# Designing a nanobody against ribosomal protein uL13

Our target is large ribosomal subunit protein uL13, or possibly one domain of it: MPTYTPKAGDTTRSWYVIDASDVVLGRLASAAATLLRGKHKPTFTPNVDGGDFVIVINADKIAVSGDKLTKKFAYRHSGYPGGLRKRTIGELLEKHPTRVVENAIIGMLPHNKLGRQIQKKLKVYAGPDHPHAAQQPIPFEIKQVAQ

Our starting nanobody, numbered sequentially along its chain: QVQLQESGGGLVQAGGSLRLSCAASGNTDLILMTGWYRQAPGKERELVASILFDGSTNYADSVKGRFTISRDNAKNTVYLQMNSLKPEDTAVYYCAALVLYEDDDDDDYFGGYQYWGQGTQVTVSS

Here is the predicted structure of the unmutated complex.
């Protein structure tokens, strides 16, 4: 039987699903970026999108380390709430967990045309459900070291 | 807006060490992630190391175990300690900060923008 050797542009892609519940954001983002880029594959080539699709579920239950969830900004003066205030990353994570998770992952991808292609393979959901069951995604467990 | 100032580059012999600094000013509380990138002549800019707002770190495989990224929040400064330097580490090193905006209350718009420093040259001689 002839041995098939994949080439650039001849890529077979898997789908992975990562449960973000109680996973530290930095760990999740690093793992997702690795899968999206294909760095887990022996055929990895840095200038070719040979990576996989990544589904993240339960983004609203992501963990962060340290106390970055505490409010860092107070109102500068007694003015109207919300109008001129910047929000902390912790506040954004409470309000828009999918967007914070997406941007953390995207920030670990190449910042060029290739990276913009790769990010299209990322699908982030706040709750436990996603619409990709037909793709038979493979559960991916992130191993966290005890802190 | 965020401004970044790199320092600490220079010439060093193989096996030596350097420590790069990236001082951030401006709206630094919106920084999701600060990273070090490098670009060797004729190559694409690549991520070397990054540190997320919560202190989590990520490294390129080529530098794991040799480079350490860290942050001093009181100084708004991110460091890259580079040990056991090799000639292939020679590059211009850039600091970059990914900043998140909540730009429009009406549209729930939410995006990131990457701010770059001017770069610092690291040269590792044989």
């Amino acid at each position: 039987m002839p041995t098939y050797t994949p080439k650039a542009g001849d890529t077979t892609r898997s789908w992975y699903v990562i449960d973000a519940s109680d996973v530290v954001l930095g760990r999740l983002a690093s793992a997702a970026a690795t899968l999206l880029r294909g760095k887990h594959k022996p055929t990895f080539t840095p200038n070719v999108d040979g990576g996989d699709f990544v589904i993240v579920i339960n983004a609203d239950k992501i963990a962060v380390s340290g106390d970055k969830l505490t409010k860092k900004f107070a109102y500068r003066h007694s003015g109207y709430p919300g109008g001129l205030r910047k929000r902390t990353i912790g506040e954004l994570l409470e309000k828009h967990p999918t967007r914070v998770v997406e941007n953390a992952i995207i920030g670990m991808l190449p910042h060029n045309k290739l990276g913009r292609q790769i990010q299209k393979k990322l699908k982030v959901y706040a709750g436990p459900d996603h619409p990709h069951a037909a793709q038979q995604p493979i559960p991916f467990e992130i191993k966290q070291v005890a802190q | 807006q965020v401004q970044l100032q790199e320092s600490g580059g220079g010439l060093v012999q193989a096996g030596g060490s350097l420590r790069l600094s990236c001082a951030a000013s401006g709206n630094t509380d919106l920084i999701l992630m600060t990273g070090w990138y490098r670009q060797a002549p004729g190559k694409e800019r690549e991520l070397v190391a990054s540190i997320l707002f919560d202190g989590s770190t990520n490294y390129a495989d080529s530098v794991k175990g040799r480079f350490t990224i860290s942050r001093d929040n009181a100084k708004n400064t991110v460091y890259l300690q580079m040990n056991s330097l090799k000639p292939e580490d020679t590059a211009v090193y850039y600091c970059a900060a990914l900043v998140l905006y909540e730009d429009d209350d009406d549209d729930d718009y939410f995006g990131g923008y990457q701010y770059w420093g001017q770069g610092t040259q690291v040269t590792v001689s044989s």

All the structures and binding effects here come from computation, and none is a measurement.

## Trial 1: L30G + S56Y

Of the two, the starting design and the L30G + S56Y variant, the better predicted binder is the variant. In CDR2, Ser56 rests against the target's Gly26, whereas the larger Tyr56 also reaches Arg27 and Ser30 on the same helix. In CDR1, position 30 only grazes the target with either residue. The binder loses hydrogen bonds from Glu44 and Asn58, but its Tyr101 now meets the target's Leu84. Wider coverage by the new ring plausibly helps, though we cannot separate the two replacements. This variant becomes the current lead.

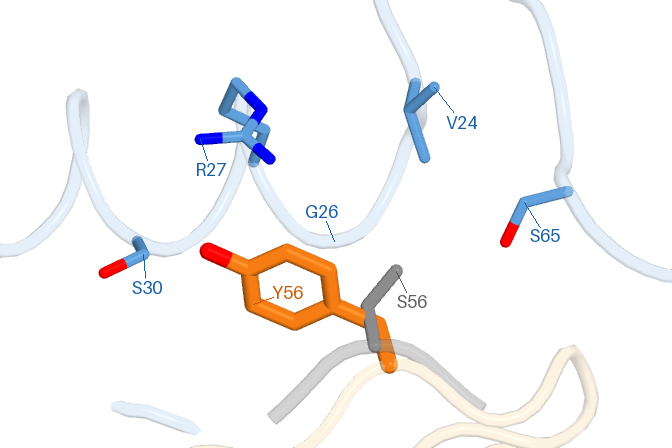
S56Y beside the target's Gly26, Arg27 and Ser30, with the old side chain gray, the new one orange and target residues blue. Dashes in these pictures mark polar contacts in a single prediction; some don't hold up in repeat predictions, and the text doesn't count them.

## Trial 2: G112L

Basically, G112L pushes predicted binding sharply downward. This CDR3 position only brushes the target's Asn103, before and after. Elsewhere, the binder's Leu32 loses the target's Ala104, and its Tyr101 loses Leu84. Perhaps a bulky side chain here disturbs how the loop sits. We keep the current lead.

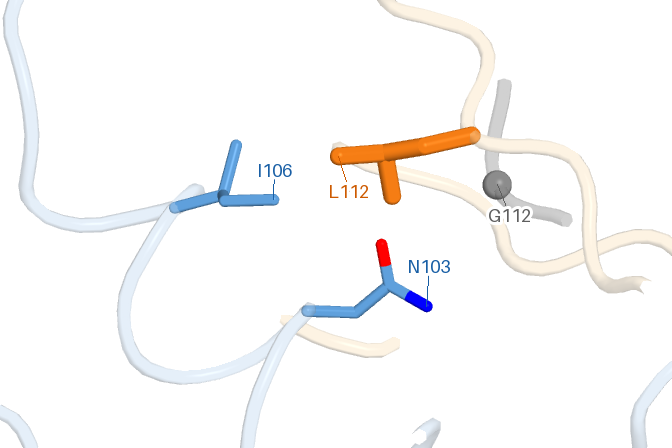
G112L near the target's Asn103 and Ile106.

## Trial 3: L52Y + L98V

Against the target, the L52Y + L98V form is predicted to perform worse than the current lead. Leu52 in CDR2 packs against the target's Leu25. Tyrosine trades that for Gly26 and Ala104, hydrogen-bonding to the latter's backbone. Position 98 in CDR3 stays marginal, while the binder's Met33 loses the target's Met108. New hydrogen bonds also form to the target's Gly107 and His111, yet they seemingly fail to repay the lost hydrophobic packing. Neither replacement stays.

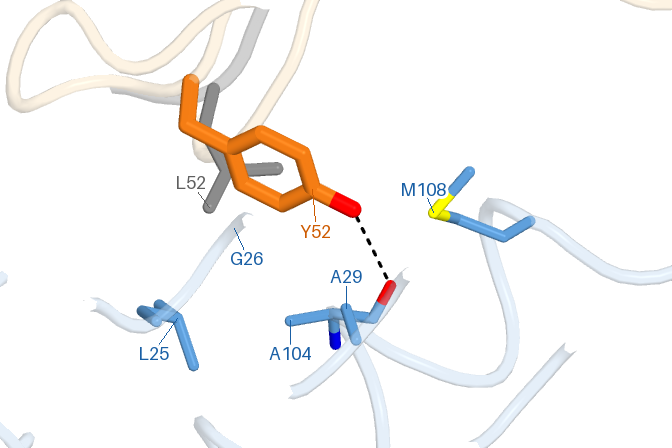
L52Y with the target's Leu25, Gly26, Ala104 and Met108.

## Trial 4: D29E

Between the current lead and the D29E variant, neither is clearly the better predicted binder. Asp29 in CDR1 lies against the target's Phe73. Glutamate, with the same charge and one more carbon, lies against Thr88 instead and makes a backbone-to-backbone hydrogen bond with Ile89. It looks like an even trade, and Asp29 remains.

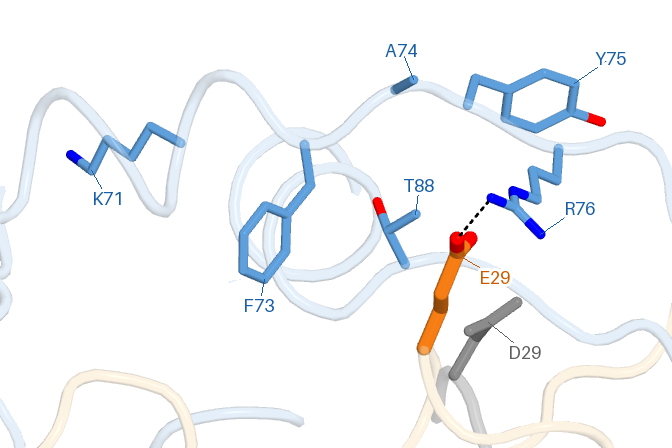
D29E with the target's Phe73 and Thr88.

## Trial 5: N27Y + D54R

N27Y + D54R drives predicted binding steeply downward. In the current lead, Asn27 of CDR1 contacts the target's Lys86, and Asp54 of CDR2 sits lightly by Val64 and Ser65. The variant has no reliable placement, so we cannot read its contacts. Turning an acid into a long, positive arginine may suit this basic target poorly, but the tyrosine could equally be responsible. We drop both.

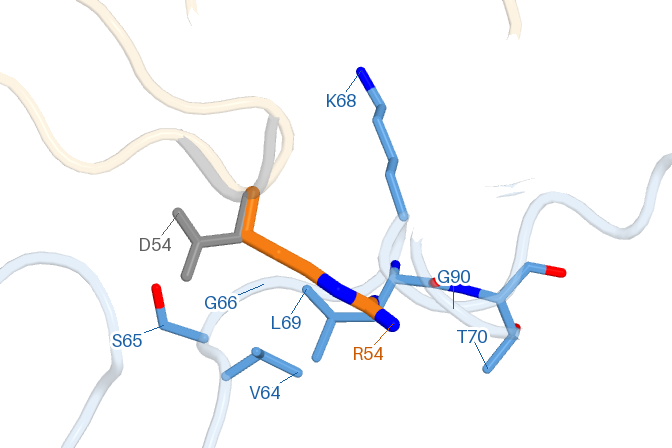
D54R laid onto the earlier design's pose, near the target's Val64, Ser65 and Lys68.

## Trial 6: Y101R

The Y101R form is predicted to outperform the current lead. Tyr101 in CDR3 packs against the target's Leu84, while arginine finds no lasting partner. What we gain lies in the framework: Glu44 recovers its hydrogen bond to the target's Asn112, and Trp116 settles against His111. The benefit may therefore be indirect, since the arginine's own contacts don't explain it. We carry Y101R forward.

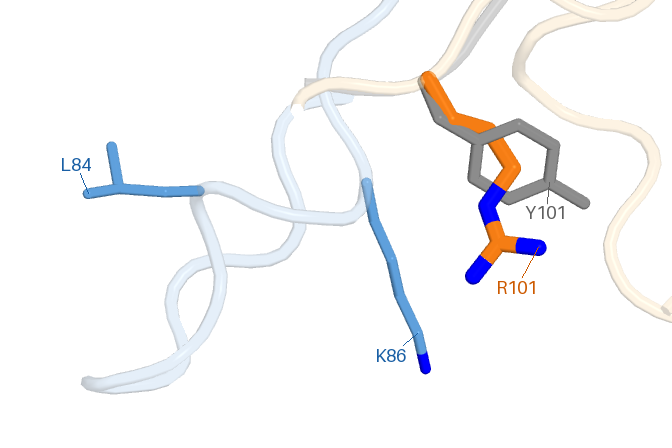
Y101R near the target's Leu84 and Lys86.

## Trial 7: F53M + F110Y

Of the current lead and the F53M + F110Y variant, the lead is by far the better predicted binder. Phe53 in CDR2 touches the target's Val64 and Ile89, and methionine keeps only Ile89. Phe110 in CDR3 lies against the target's Leu92, His96 and Arg99, while tyrosine, just a hydroxyl larger, holds no stable contact. Both sites lose packing, so either could account for the drop. The phenylalanines stay.

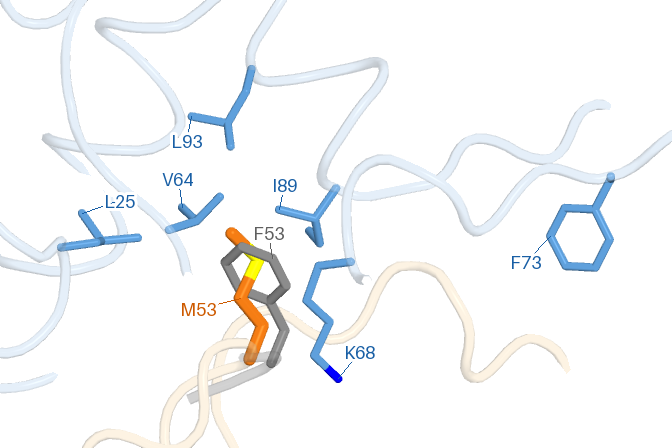
F53M with the target's Leu25, Val64 and Ile89.

## Trial 8: D54S + Y56E

Basically, D54S + Y56E sends predicted binding a long way down. In the current lead's CDR2, Asp54 contacts the target's Val64, and Tyr56 covers Gly26 and Arg27. You might expect a glutamate to pair with that arginine, but the variant cannot be placed with confidence. Losing the ring, the aspartate or both may be the cause. The lead is unchanged.

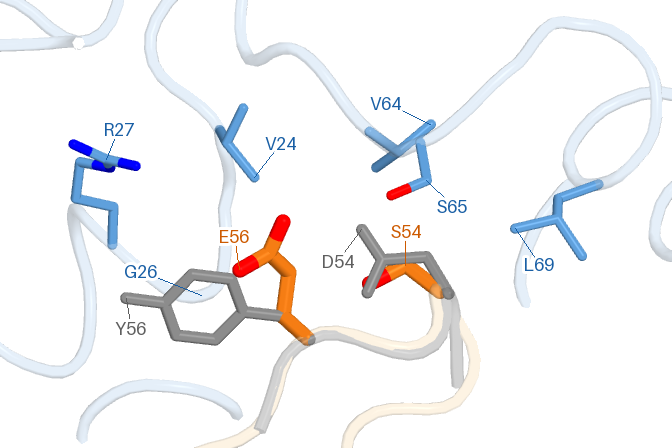
D54S + Y56E laid onto the earlier design's pose, near the target's Gly26, Arg27, Val64 and Ser65.

## Trial 9: L32S + N58R

Against the target, the L32S + N58R form is expected to fall short of the current lead. Leu32 in CDR1 nestles among the target's Ile89, Asn103 and Ala104, and serine offers only a hydrogen bond to Asn103. In CDR2, Asn58 hydrogen-bonds to the target's Ser30. Arginine instead bonds to Thr34 and packs against Met108, but brings its positive charge close to Lys39. Lost packing and charge repulsion are both plausible costs, and we take neither replacement.

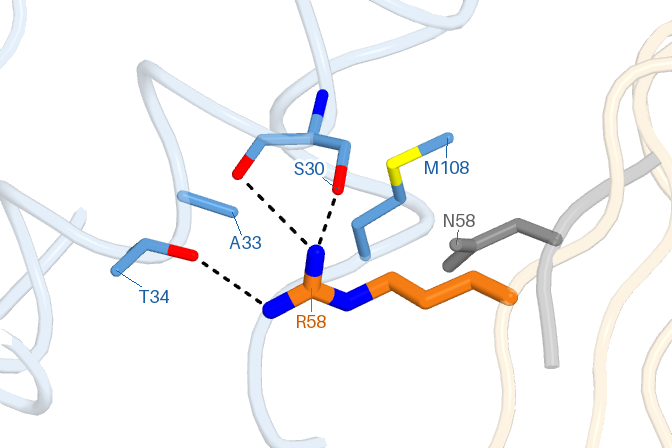
N58R with the target's Ser30, Thr34 and Met108.

## Trial 10: Y56Q + L100T

Between the current lead and the Y56Q + L100T variant, the prediction strongly favors the lead. Its Tyr56 covers the target's Gly26 and Arg27, and its Leu100, in CDR3, packs against Ile89, Val100 and Asn103. With smaller, more polar residues at both positions, no dependable pose emerges. Too much packing surface has probably gone, though we cannot divide the cost. Both replacements are discarded.

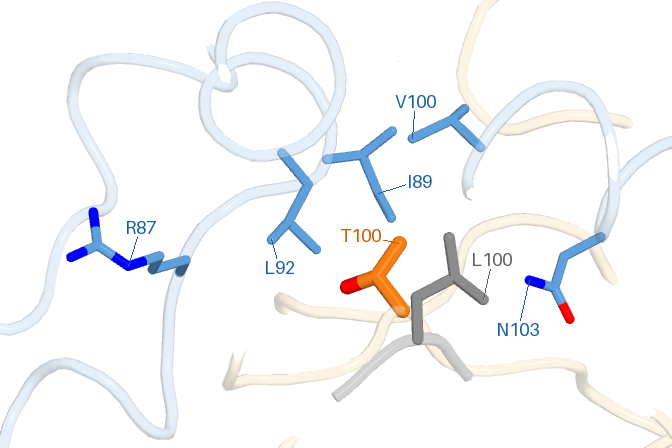
L100T laid onto the earlier design's pose, near the target's Ile89, Val100 and Asn103.

## Trial 11: E102D + G112A

E102D + G112A pushes predicted binding upward. Glu102 in CDR3 forms a salt bridge with the target's Arg87. The shorter aspartate keeps it, adds another to Lys95 and packs against Leu92 and His96. Ala112, like glycine, only skims the target's Asn103.

The pose also shifts. The binder's Asn27 and Asp29 meet the target's Lys86, and its Gly30 makes a backbone hydrogen bond with Arg87, while contacts from Met33 to the target's Met108 and from Trp116 to His111 disappear. An acid held between two positive charges is an appealing explanation, but the alanine may contribute by shaping the loop. This pair gives us the new current lead.

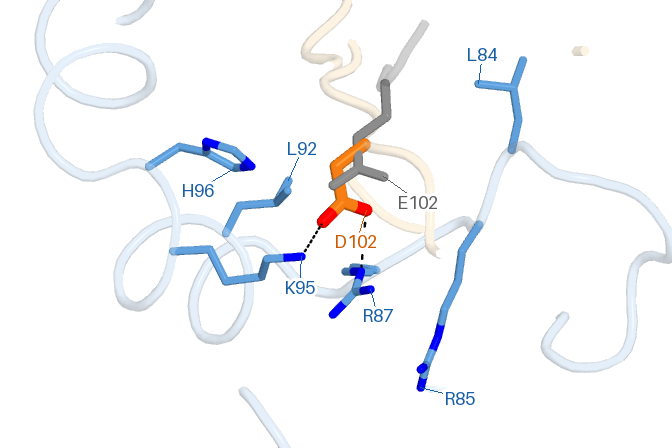
E102D with the target's Arg87, Leu92, Lys95 and His96.

## Trial 12: T28Y + D54T

The T28Y + D54T form is predicted to perform worse than the current lead. Position 28 in CDR1 has no steady partner either way. Asp54 contacts the target's Val64 and Ser65 and hydrogen-bonds to the Ser65 backbone, whereas threonine retains only Val64. The pose moves, gaining packing on the target's Leu25 and Met108 but undoing the recent CDR1 contacts with Lys86 and Arg87. Those losses may outweigh the gains, and we keep the lead.

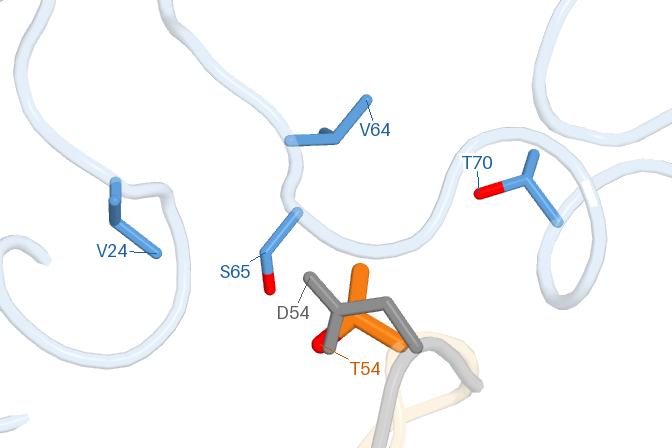
D54T with the target's Val64 and Ser65.

## Trial 13: L100K

Of the current lead and the L100K variant, the lead is much the stronger predicted binder. Leu100 fits against the target's Ile89, Val100 and Asn103, and with lysine the placement becomes uncertain. This time the replacement comes alone, so we can attribute the drop to it. Together with the threonine trial, it suggests that this largely hydrophobic patch needs a nonpolar partner. Leucine stays.

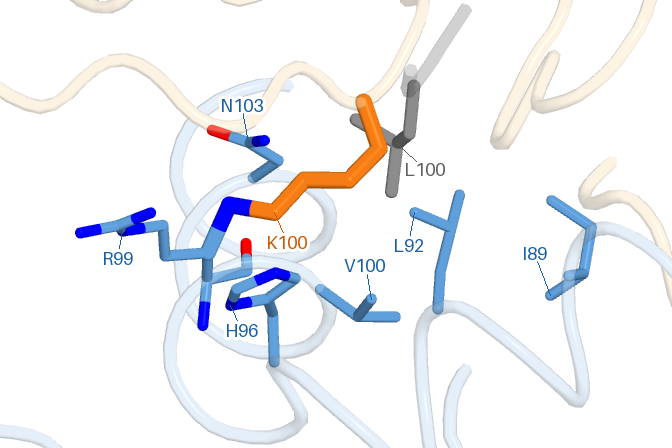
L100K with the target's Ile89, Arg99, Val100 and Asn103.

## Trial 14: Y56R + D105Y

Basically, Y56R + D105Y lowers predicted binding severely. Tyr56 lies over the target's Gly26 and Arg27, while Asp105 in CDR3 hardly reaches Gly83. The variant yields no trustworthy pose. An arginine facing the target's Arg27 could be repelled, but glutamate and glutamine variants also fare badly here, so the missing ring is the common thread. Each comes with a second replacement, which leaves that an inference. The current lead stands.

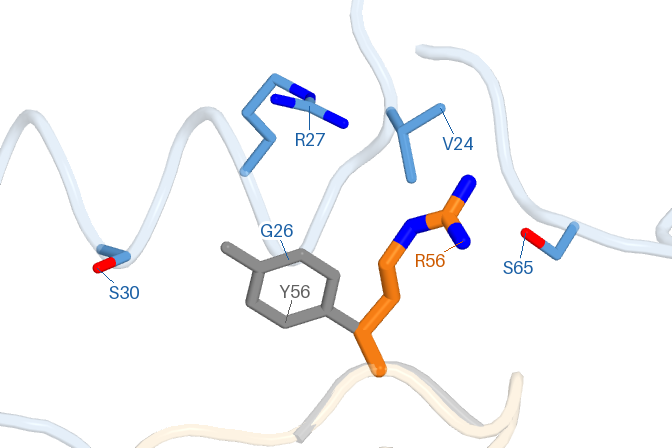
Y56R laid onto the earlier design's pose, near the target's Gly26, Arg27 and Ser30.

## Trial 15: D107E

Against the target, the D107E form is predicted to perform on a par with the current lead. Asp107 in CDR3 forms a salt bridge with the target's Lys95, whereas glutamate merely grazes His96. The binder's Asp103 also loses the target's Gly83. Apparently these contacts matter little, and we retain Asp107.

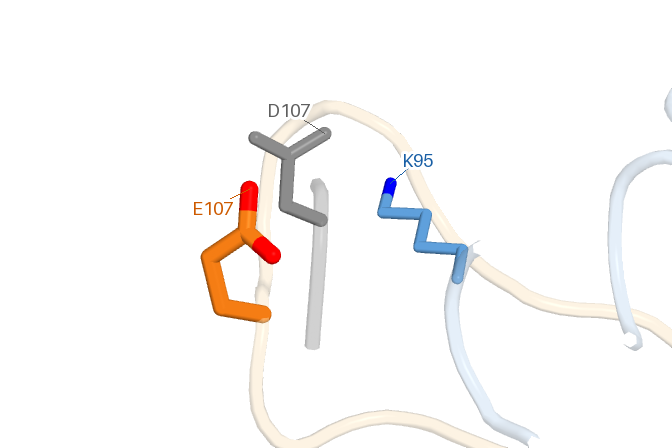
D107E near the target's Lys95.

## What this target wants

The best design overall comes from trial 11. It carries L30G + S56Y + Y101R + E102D + G112A, has a confidently modelled interface and is predicted to bind far better than the start.

Here is its sequence: QVQLQESGGGLVQAGGSLRLSCAASGNTDGILMTGWYRQAPGKERELVASILFDGYTNYADSVKGRFTISRDNAKNTVYLQMNSLKPEDTAVYYCAALVLRDDDDDDDYFGAYQYWGQGTQVTVSS

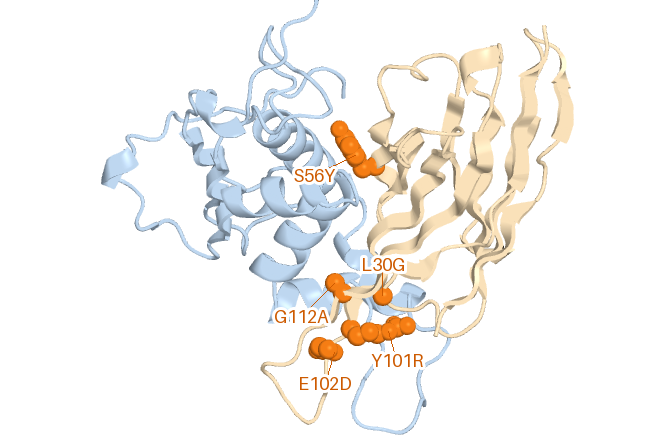
The whole final complex, with the target pale blue, the binder pale orange and the side chains that differ from the start as orange spheres.

The predictions favor hydrophobic side chains on the target's helices. The clearest case is the binder's Leu100, against the target's Ile89 and Val100. Paired replacements also support keeping the binder's Leu32, Leu52, Phe53 and Phe110, and an aromatic Tyr56 over the target's Gly26 and Arg27.

Around that core, they favor well-placed acids. The binder's Asp102 bridges the target's Arg87 and Lys95, and its Asp54 bonds to the Ser65 backbone. The binder's Asp104 also pairs with the target's Arg85 and Arg87, though no trial tests it. At binder positions 29 and 107, aspartate and glutamate do about equally well.

Finally, the predictions favor a small residue at binder position 112 and avoiding polar or charged substitutes for the packing residues. Positive charge fares poorly in the variants that put it on the contact face, while arginine is favored at binder position 101, where it makes no steady contact with the target.